Researcher: The target is an SMI1/KNR4 family protein from Sporosarcina: MAVLFLMKEKGDFVMGDRLWEHEPFDEYELEELTQNLLIKAEKSLKVILPDFYVELMRTQNGGRLFKNSFKINKKNVIADHLLGIGSRKNEGILITPYMIKEWGLPNDIVLISGDGHSWFFLDYRQKKEDPCVTFIDTEENFEIIVANNFKGFIDKLFRDGKVNEFELISESSYTTGQLERVVEQGDDPFLITDSFLYYSVADCDFDWLVSQALIVMDNPDEFIAPEVMAYMMKKIANTEQKISNKDSLVSLAEKIKNHESVEVRKYYTSILNYIN

The starting minibinder is: MRVAEREVRIGDRTYKILVVEFREYDEYGDRNYVIYSIFDADGNIVMRRRYDVSPYEPVSVDITDTEVIIRVRKDGERYRIREKLPKRIKVVR

Predicted structure:
Amino acid sequence: MAVLFLMKEKGDFVMGDRLWEHEPFDEYELEELTQNLLIKAEKSLKVILPDFYVELMRTQNGGRLFKNSFKINKKNVIADHLLGIGSRKNEGILITPYMIKEWGLPNDIVLISGDGHSWFFLDYRQKKEDPCVTFIDTEENFEIIVANNFKGFIDKLFRDGKVNEFELISESSYTTGQLERVVEQGDDPFLITDSFLYYSVADCDFDWLVSQALIVMDNPDEFIAPEVMAYMMKKIANTEQKISNKDSLVSLAEKIKNHESVEVRKYYTSILNYIN
Amino acid sequence: MRVAEREVRIGDRTYKILVVEFREYDEYGDRNYVIYSIFDADGNIVMRRRYDVSPYEPVSVDITDTEVIIRVRKDGERYRIREKLPKRIKVVR
């Protein structure tokens, strides 16, 4: 049994520990690589792919990485997938020309991982064969060579089970008095919209919440009223069977029927569905 | 599995935001995931990010003109993940 597990995935055995996640659904794992697909991909991209990358893709053609982190400038950067060698337009690494165009990435590269912020690629700008791996942060607008070749990149990946891929922000709570205060003051769009976001799920007197929303509909900031209406619609949908008096819904509908914002007016017909 | 979607403008172009909440079983047990994707008008994927939100339970997703808000909970406490939409997709070099 242990010998079978050690030989299950050649790449994992060569590296001495687990490289790939083994999830039932893997949006990055592609069909088994064939020699014909490799030739087509290299012709399409006009490159010679590194031998180690090709051999790794032969064992598993792209996928989610168990070793999901890479250290850059004393920070842990998420590198949670590798793009495989695709057969269709924009599949796997064949997406590279499209991504260069859409995100303004450098020419003469082959993208191997990216999430819209952090990008890792085979860097053919200096060498036609055996390229280094380069990282670009498109939000901070910097780039750095992170490995001398693809094998070096793989060797530097590590599992960080403690790194959050995202920041969890404790949801603010508001008293009814706090909501009333920020609504009355009317000059802090974040606090106003966040207070209605809170009450979109928290228990409250529905008629009271509507009374505050009616005040907000007159706020001169063009983004407050549409956001508050989105949260009010969520609240209405979640409390439909508990609304004993529909006068508040009628008042809200009448308030927004002729609102100057087209984005607010769109909710009028939606509210009518809840009145009857 | 829950799905939220909205068309938004990023720069002077229209995109579709798609957020999918789902559960998968892996070798460590049941996991709760959220996939946040952006598609262009022709349906090409522009960006995709996957969030492992375990052990938190997804509650809701709101997509505004400026951000994606993913709400989760654990042990009666509520949390949110706020991801700003890109200010622009294309950068002139």

Where do they meet?

Modeller: Binder strand 4 and nearby loops face the target's acidic Glu23, Glu27 and Asp115 and aromatic Tyr98 and Trp103. Binder strand 7 runs along the target loop from Phe166 to Glu171. Every structure and outcome here is a computed prediction, with no laboratory measurement behind it. Each step is compared with the reference, the best design so far.

Researcher: Take Tyr28Phe+Arg49Phe+Tyr79Glu. On the target, Tyr28 rests against Phe66, Arg49 pairs with Asp115, and Tyr79 covers Leu168, Ile169 and Ser170. Does this improve affinity?

Modeller: No, predicted affinity drops sharply, and no reliable pose emerges. Losing a salt bridge and putting a carboxylate against hydrophobic residues could both hurt, but the effects cannot be separated.

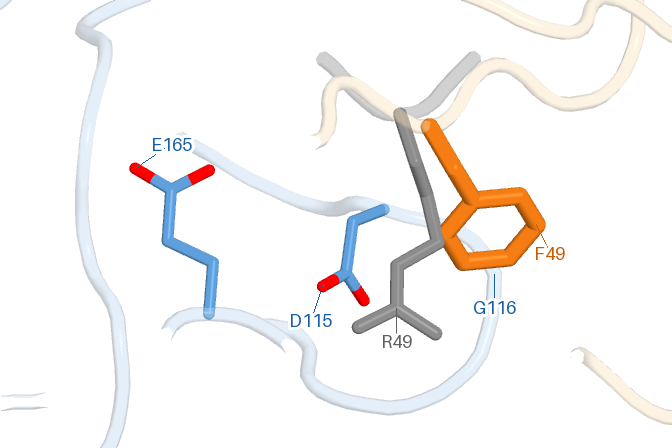
Arg49Phe on the reference pose near Asp115 and Glu165, with the old side chain gray, the new one orange and target residues blue. Dashes in these pictures mark polar contacts in a single prediction; a bond that most other predictions lack is treated as absent in the text.

Researcher: Next is Glu27Lys+Tyr28Gln+Arg50Glu. Binder Glu27 pairs with target Arg18, Tyr28 touches Phe66, and Arg50 bridges target Glu23 and Glu27 beside Arg64. How does this variant fare?

Modeller: It is predicted to fare far worse, with no dependable placement. Two charge reversals plausibly turn attraction into repulsion, though the lost ring may matter too.

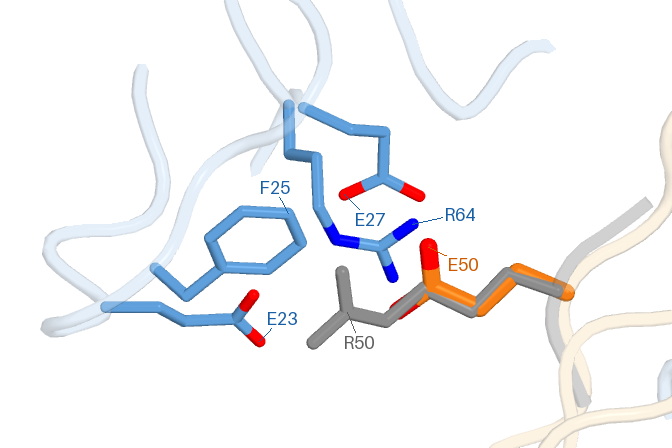
Arg50Glu on the reference pose, near target Glu23, Glu27 and Arg64.

Researcher: Glu27Ala+Arg50Lys+Arg71Ile alters those two charged positions, plus Arg71, which pairs with target Glu171. Is binding worse or better?

Modeller: Worse, as modelled, and the pose shifts. Ala27 has no steady partner, Lys50 keeps only the bridge to target Glu23, and Ile71 touches target Ile169. The thinner charge network may be responsible.

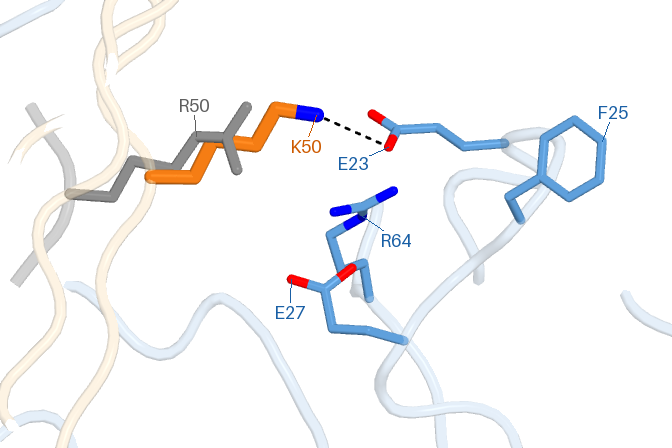
Arg50Lys near target Glu23, Glu27 and Arg64.

Researcher: In Glu27Asp+Tyr28Asp+Met47Leu, the old residues contact target Arg18, Phe66, and Asp115 with Gly116, respectively. Is it worth synthesizing for tighter binding?

Modeller: No, it is expected to bind worse. Leu47 keeps methionine's partners, but neither aspartate holds a contact and the binder shifts. Short acidic side chains may lack the reach this loop needs.

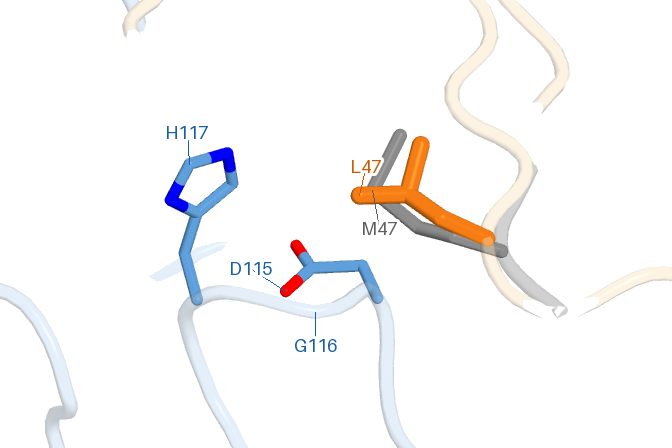
Met47Leu near target Asp115, Gly116 and His117, with the old binder laid onto the new pose.

Researcher: Does Tyr79Arg alone improve affinity? That tyrosine lies across target Leu168, Ile169 and Ser170.

Modeller: No, computed affinity drops. Arg79 keeps Leu168 and reaches target Phe190, Thr193 and Glu227, but the pose moves and binder Arg78 loses its backbone hydrogen bond to target Glu171. The ring probably seats this strand in a way a new salt bridge cannot replace.

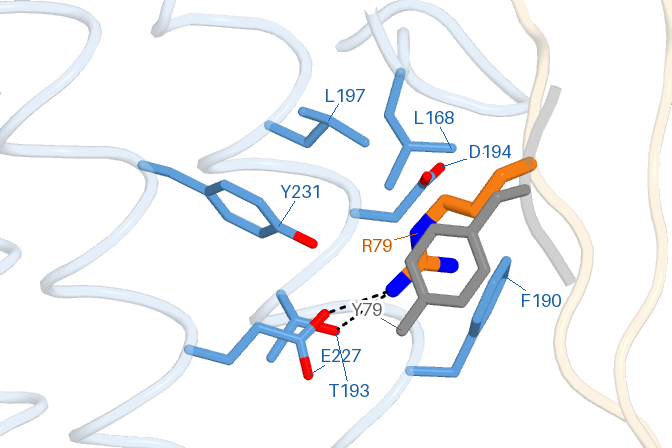
Tyr79Arg among target Leu168, Phe190, Thr193 and Glu227, with the old binder laid onto the new pose.

Researcher: Consider Val46Ile+Arg49Trp+Arg93Tyr. Val46 nestles against target Tyr98 and Trp103, Arg49 pairs with Asp115, and Arg93 has no regular partner. How does it compare?

Modeller: It fares worse in the prediction. Ile46 adds target Met99, and Tyr93 hydrogen-bonds to the backbone of target Ile100 and Lys101. However, Trp49 only leans on Asp115, and in the shifted pose binder Arg50 loses target Glu27. Extra bulk may not repay those lost charge pairs.

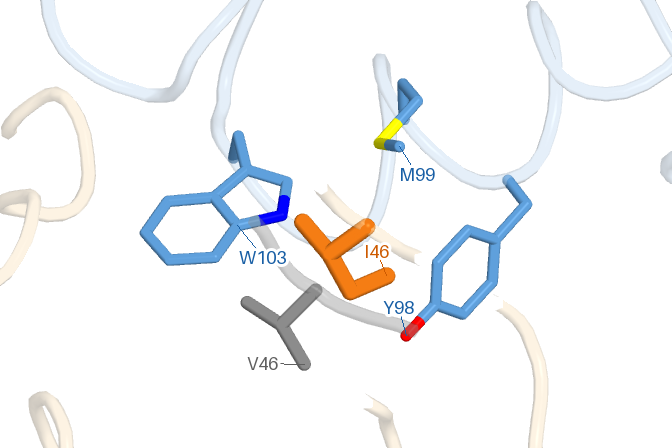
Val46Ile beside target Tyr98, Met99 and Trp103.

Researcher: Arg50Gln changes only the residue bridging target Glu23 and Glu27. Worse or better?

Modeller: Predicted binding is worse. Gln50 hydrogen-bonds to Glu23 and still touches target Arg64, but both salt bridges go and the pose shifts. Pairing with two carboxylates apparently outweighs sitting near another positive charge.

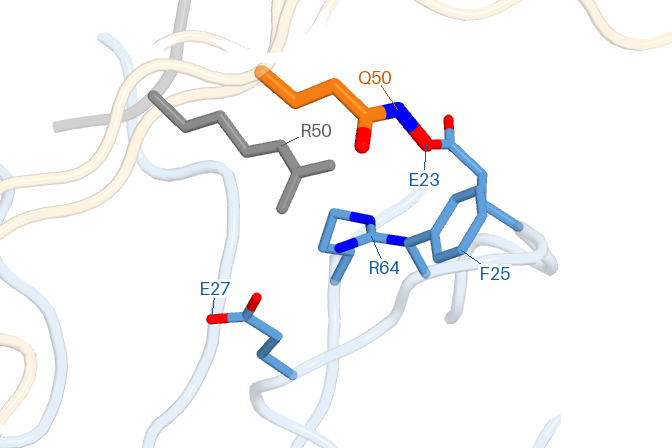
Arg50Gln near target Glu23, Glu27 and Arg64.

Researcher: Arg71 forms a salt bridge with target Glu171. Is Arg71Lys worth making?

Modeller: Probably not; predicted binding looks unchanged. Lys71 lies against target Phe190 instead, while the binder shifts and its Arg78 gains target Glu227 and Tyr231. These contacts may offset the lost bridge.

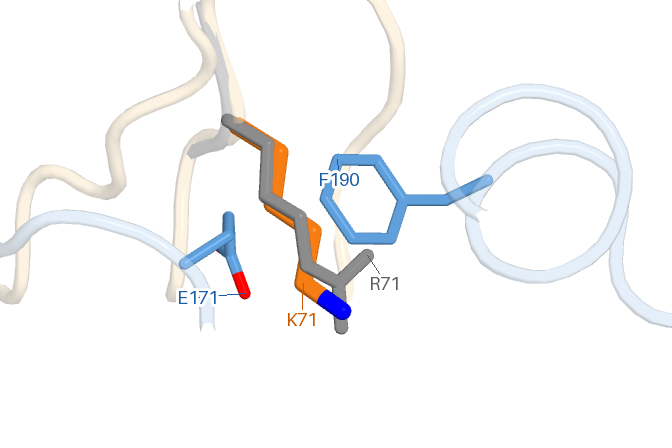
Arg71Lys near target Glu171 and Phe190, with the old binder laid onto the new pose.

Researcher: Val91 only grazes target Glu102. Does Val91Met raise affinity?

Modeller: No, modelled affinity is steady. Met91 touches target Thr138 and makes a backbone hydrogen bond with target Trp103. The contacts do not explain why this brings no gain.

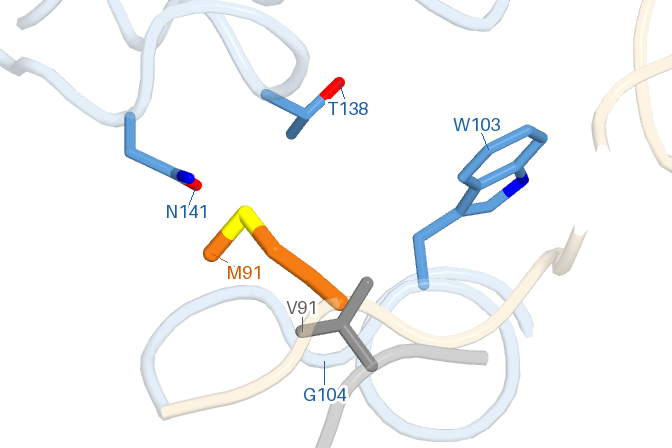
Val91Met near target Trp103 and Thr138, with the old binder laid onto the new pose.

Researcher: Tyr25, on strand 2, has no lasting target contact. How does Tyr25Ile fare?

Modeller: About equally, by prediction. The pose shifts, but Ile25 has no steady partner either, suggesting that this side chain contributes little directly.

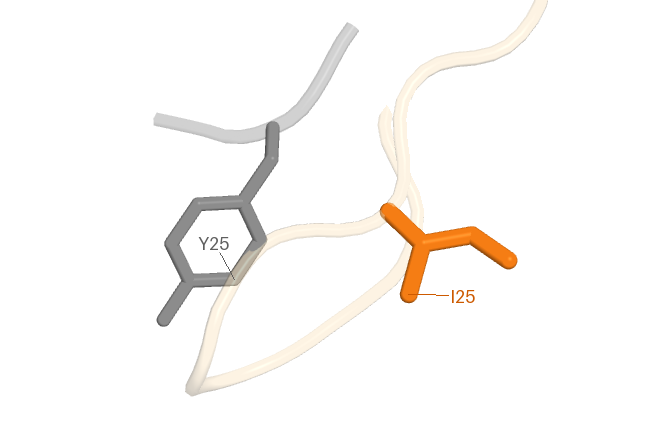
Tyr25Ile, with the old binder laid onto the new pose and no target residue close enough to draw.

Researcher: The loop residue Asp26 sits close to target Glu23. Is binding worse or better with Asp26Ser?

Modeller: Better, as computed, so this becomes the reference. Ser26 just brushes Glu23, and removing a negative charge beside a carboxylate probably relieves repulsion. Binder Tyr28 also gains a hydrogen bond to target Glu21, although binder Glu27 now lies near that same acid.

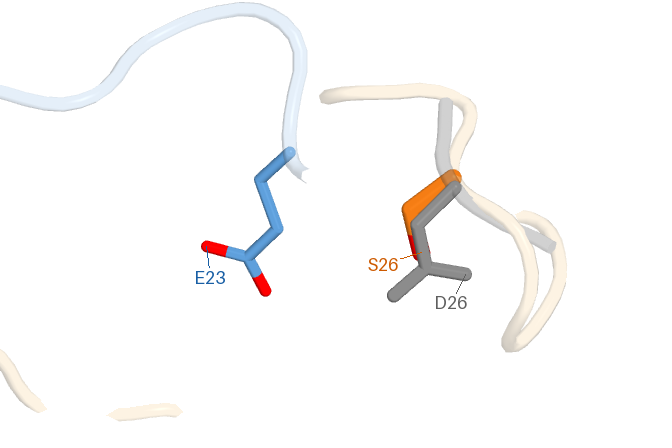
Asp26Ser beside target Glu23, with the old binder laid onto the new pose.

Researcher: With Ser26 carried forward, take Glu27Tyr+Tyr33Phe+Arg49Gln. Binder Glu27 pairs with target Arg18, Tyr33 hydrogen-bonds to Glu23, and Arg49 now bonds to Asp115's backbone. Is it worth synthesizing?

Modeller: No, it is predicted to bind far worse. Gln49 keeps the backbone bond, but Tyr27 finds no stable partner and Phe33 lacks the hydroxyl for Glu23. Binder Tyr28 also loses target Glu21. Weaker polar anchoring around this loop is a plausible cause.

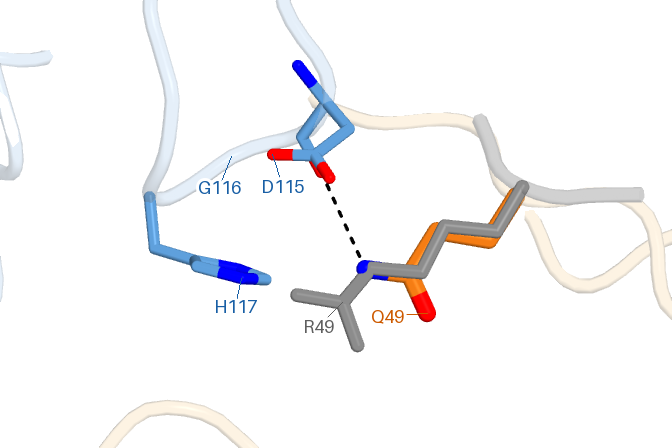
Arg49Gln near target Asp115, Gly116 and His117.

Researcher: Ile81, on strand 7, sits against target Phe166 and Leu168. Does Ile81Lys improve affinity?

Modeller: No, predicted affinity falls steeply. Lys81 keeps only Phe166, the pose shifts, and binder Glu27 loses target Arg18. Despite the acidic residues nearby, this spot seems to need a hydrophobic side chain, probably because burying a charge is costly.

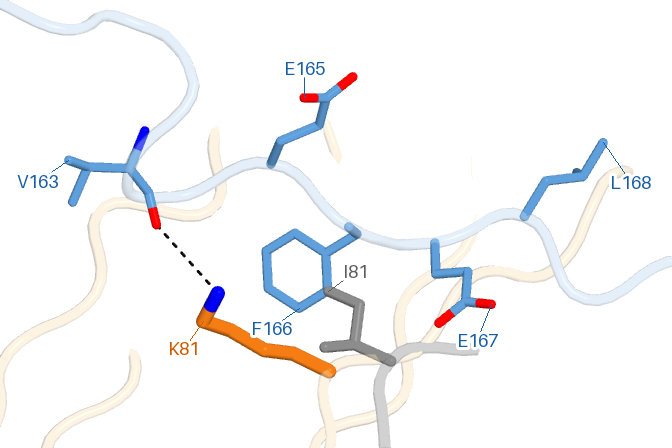
Ile81Lys near target Glu165, Phe166 and Leu168.

Researcher: How does Arg49Ile+Val72Leu+Lys84Glu fare? Arg49 bonds to the backbone of target Asp115, while Val72 and Lys84 lightly touch target Leu168 and Glu227, respectively.

Modeller: Far worse in the prediction, with no trustworthy pose. Isoleucine's side chain cannot hydrogen-bond, and Glu84 could repel Glu227, but no single substitution can be blamed.

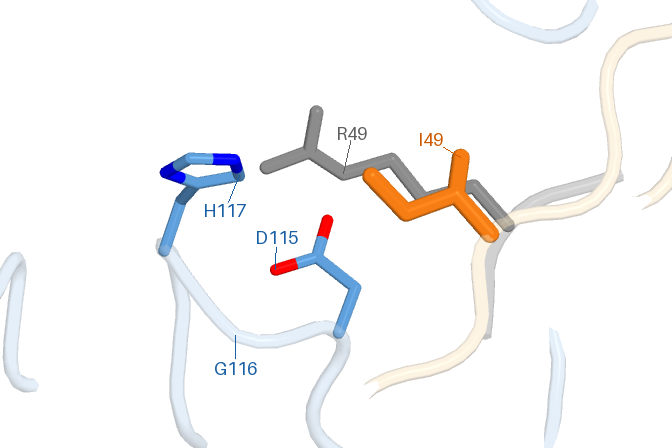
Arg49Ile near target Asp115, Gly116 and His117.

Researcher: In Ser26His+Arg48Tyr+Ile89Leu, Ser26 skims target Glu23, Arg48 lies against target Glu27, and Ile89 contacts target Glu102 and Trp103. Worse or better?

Modeller: Much worse, as modelled. His26 has no steady contact, Tyr48 touches target Glu27 and Tyr28, and Leu89 moves toward target Gly104, Leu105, Ile136 and Thr138. Binder Glu27 loses target Arg18 as the pose shifts, so the new packing may come at the expense of existing anchors.

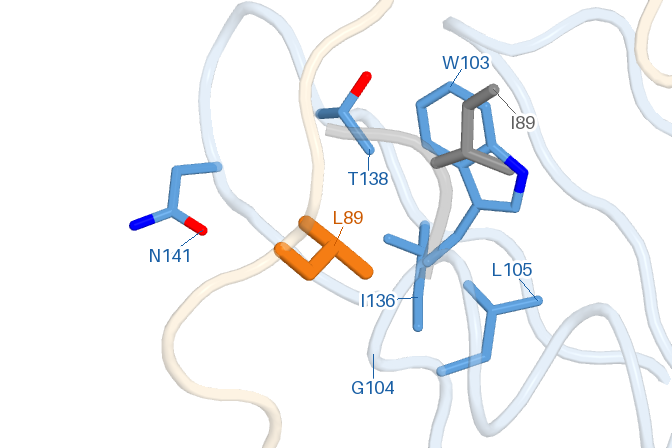
Ile89Leu near target Trp103, Leu105, Ile136 and Thr138, with the old binder laid onto the new pose.

Researcher: Take Ala4Thr+Arg49Lys+Val92Gly. Ala4 has no regular target partner, Arg49 bonds to target Asp115's backbone, and Val92 touches target Gly104. Is it worth making?

Modeller: Yes, likely so: predicted binding improves, and it becomes the reference. Lys49 forms a salt bridge with target Glu165, while Thr4 and Gly92 make no steady contact. Binder Met47 gains target Trp103, and binder Arg80 pairs with target Glu171. The new charge pairs may help, but no substitution is isolated.

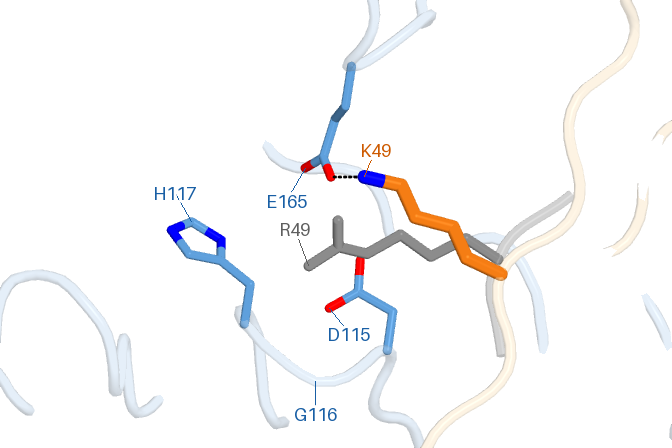
Arg49Lys near target Asp115 and Glu165.

Researcher: Which design is best overall?

Modeller: The one carrying Ala4Thr+Asp26Ser+Arg49Lys+Val92Gly. It is predicted to bind far better than the start, with a confidently modelled interface: MRVTEREVRIGDRTYKILVVEFREYSEYGDRNYVIYSIFDADGNIVMRKRYDVSPYEPVSVDITDTEVIIRVRKDGERYRIREKLPKRIKVGR

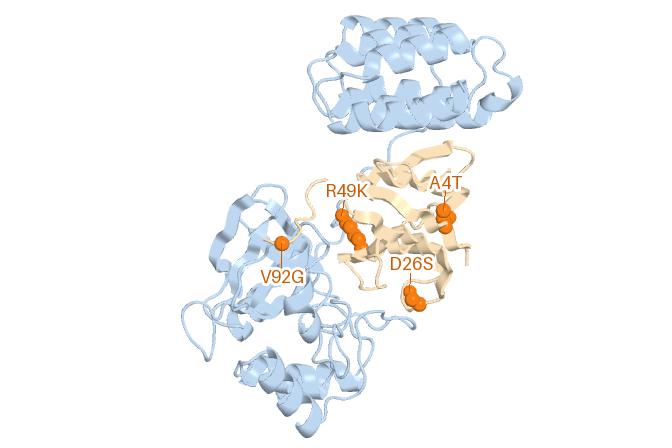
The final complex, with the target pale blue, the binder pale orange and side chains that differ from the start as orange spheres.

Researcher: What does this target want from a binder?

Modeller: The predictions favor hydrophobic packing alongside well-placed charges. The clearest evidence comes from single substitutions: keep binder Tyr79 and Ile81 against the target's Phe166 to Ser170 stretch, keep Arg50 between target Glu23 and Glu27, and prefer small, neutral serine to aspartate at binder position 26.

Combined substitutions suggest, less firmly, keeping binder Glu27 for target Arg18, Tyr28 and Tyr33 for hydrogen bonds to target Glu21 and Glu23, and a positive residue at 49, where lysine reaches target Glu165. In the final model, binder Val46, Met47 and Ile89 also pack around target Trp103, and the backbone of strand 7 pairs with target Ile169 and Glu171. Binder positions 25, 71 and 91 tolerate the single substitutions tried.

The predictions argue against charges at binder positions 79 and 81, acids facing target acids, and giving up established anchors for new contacts.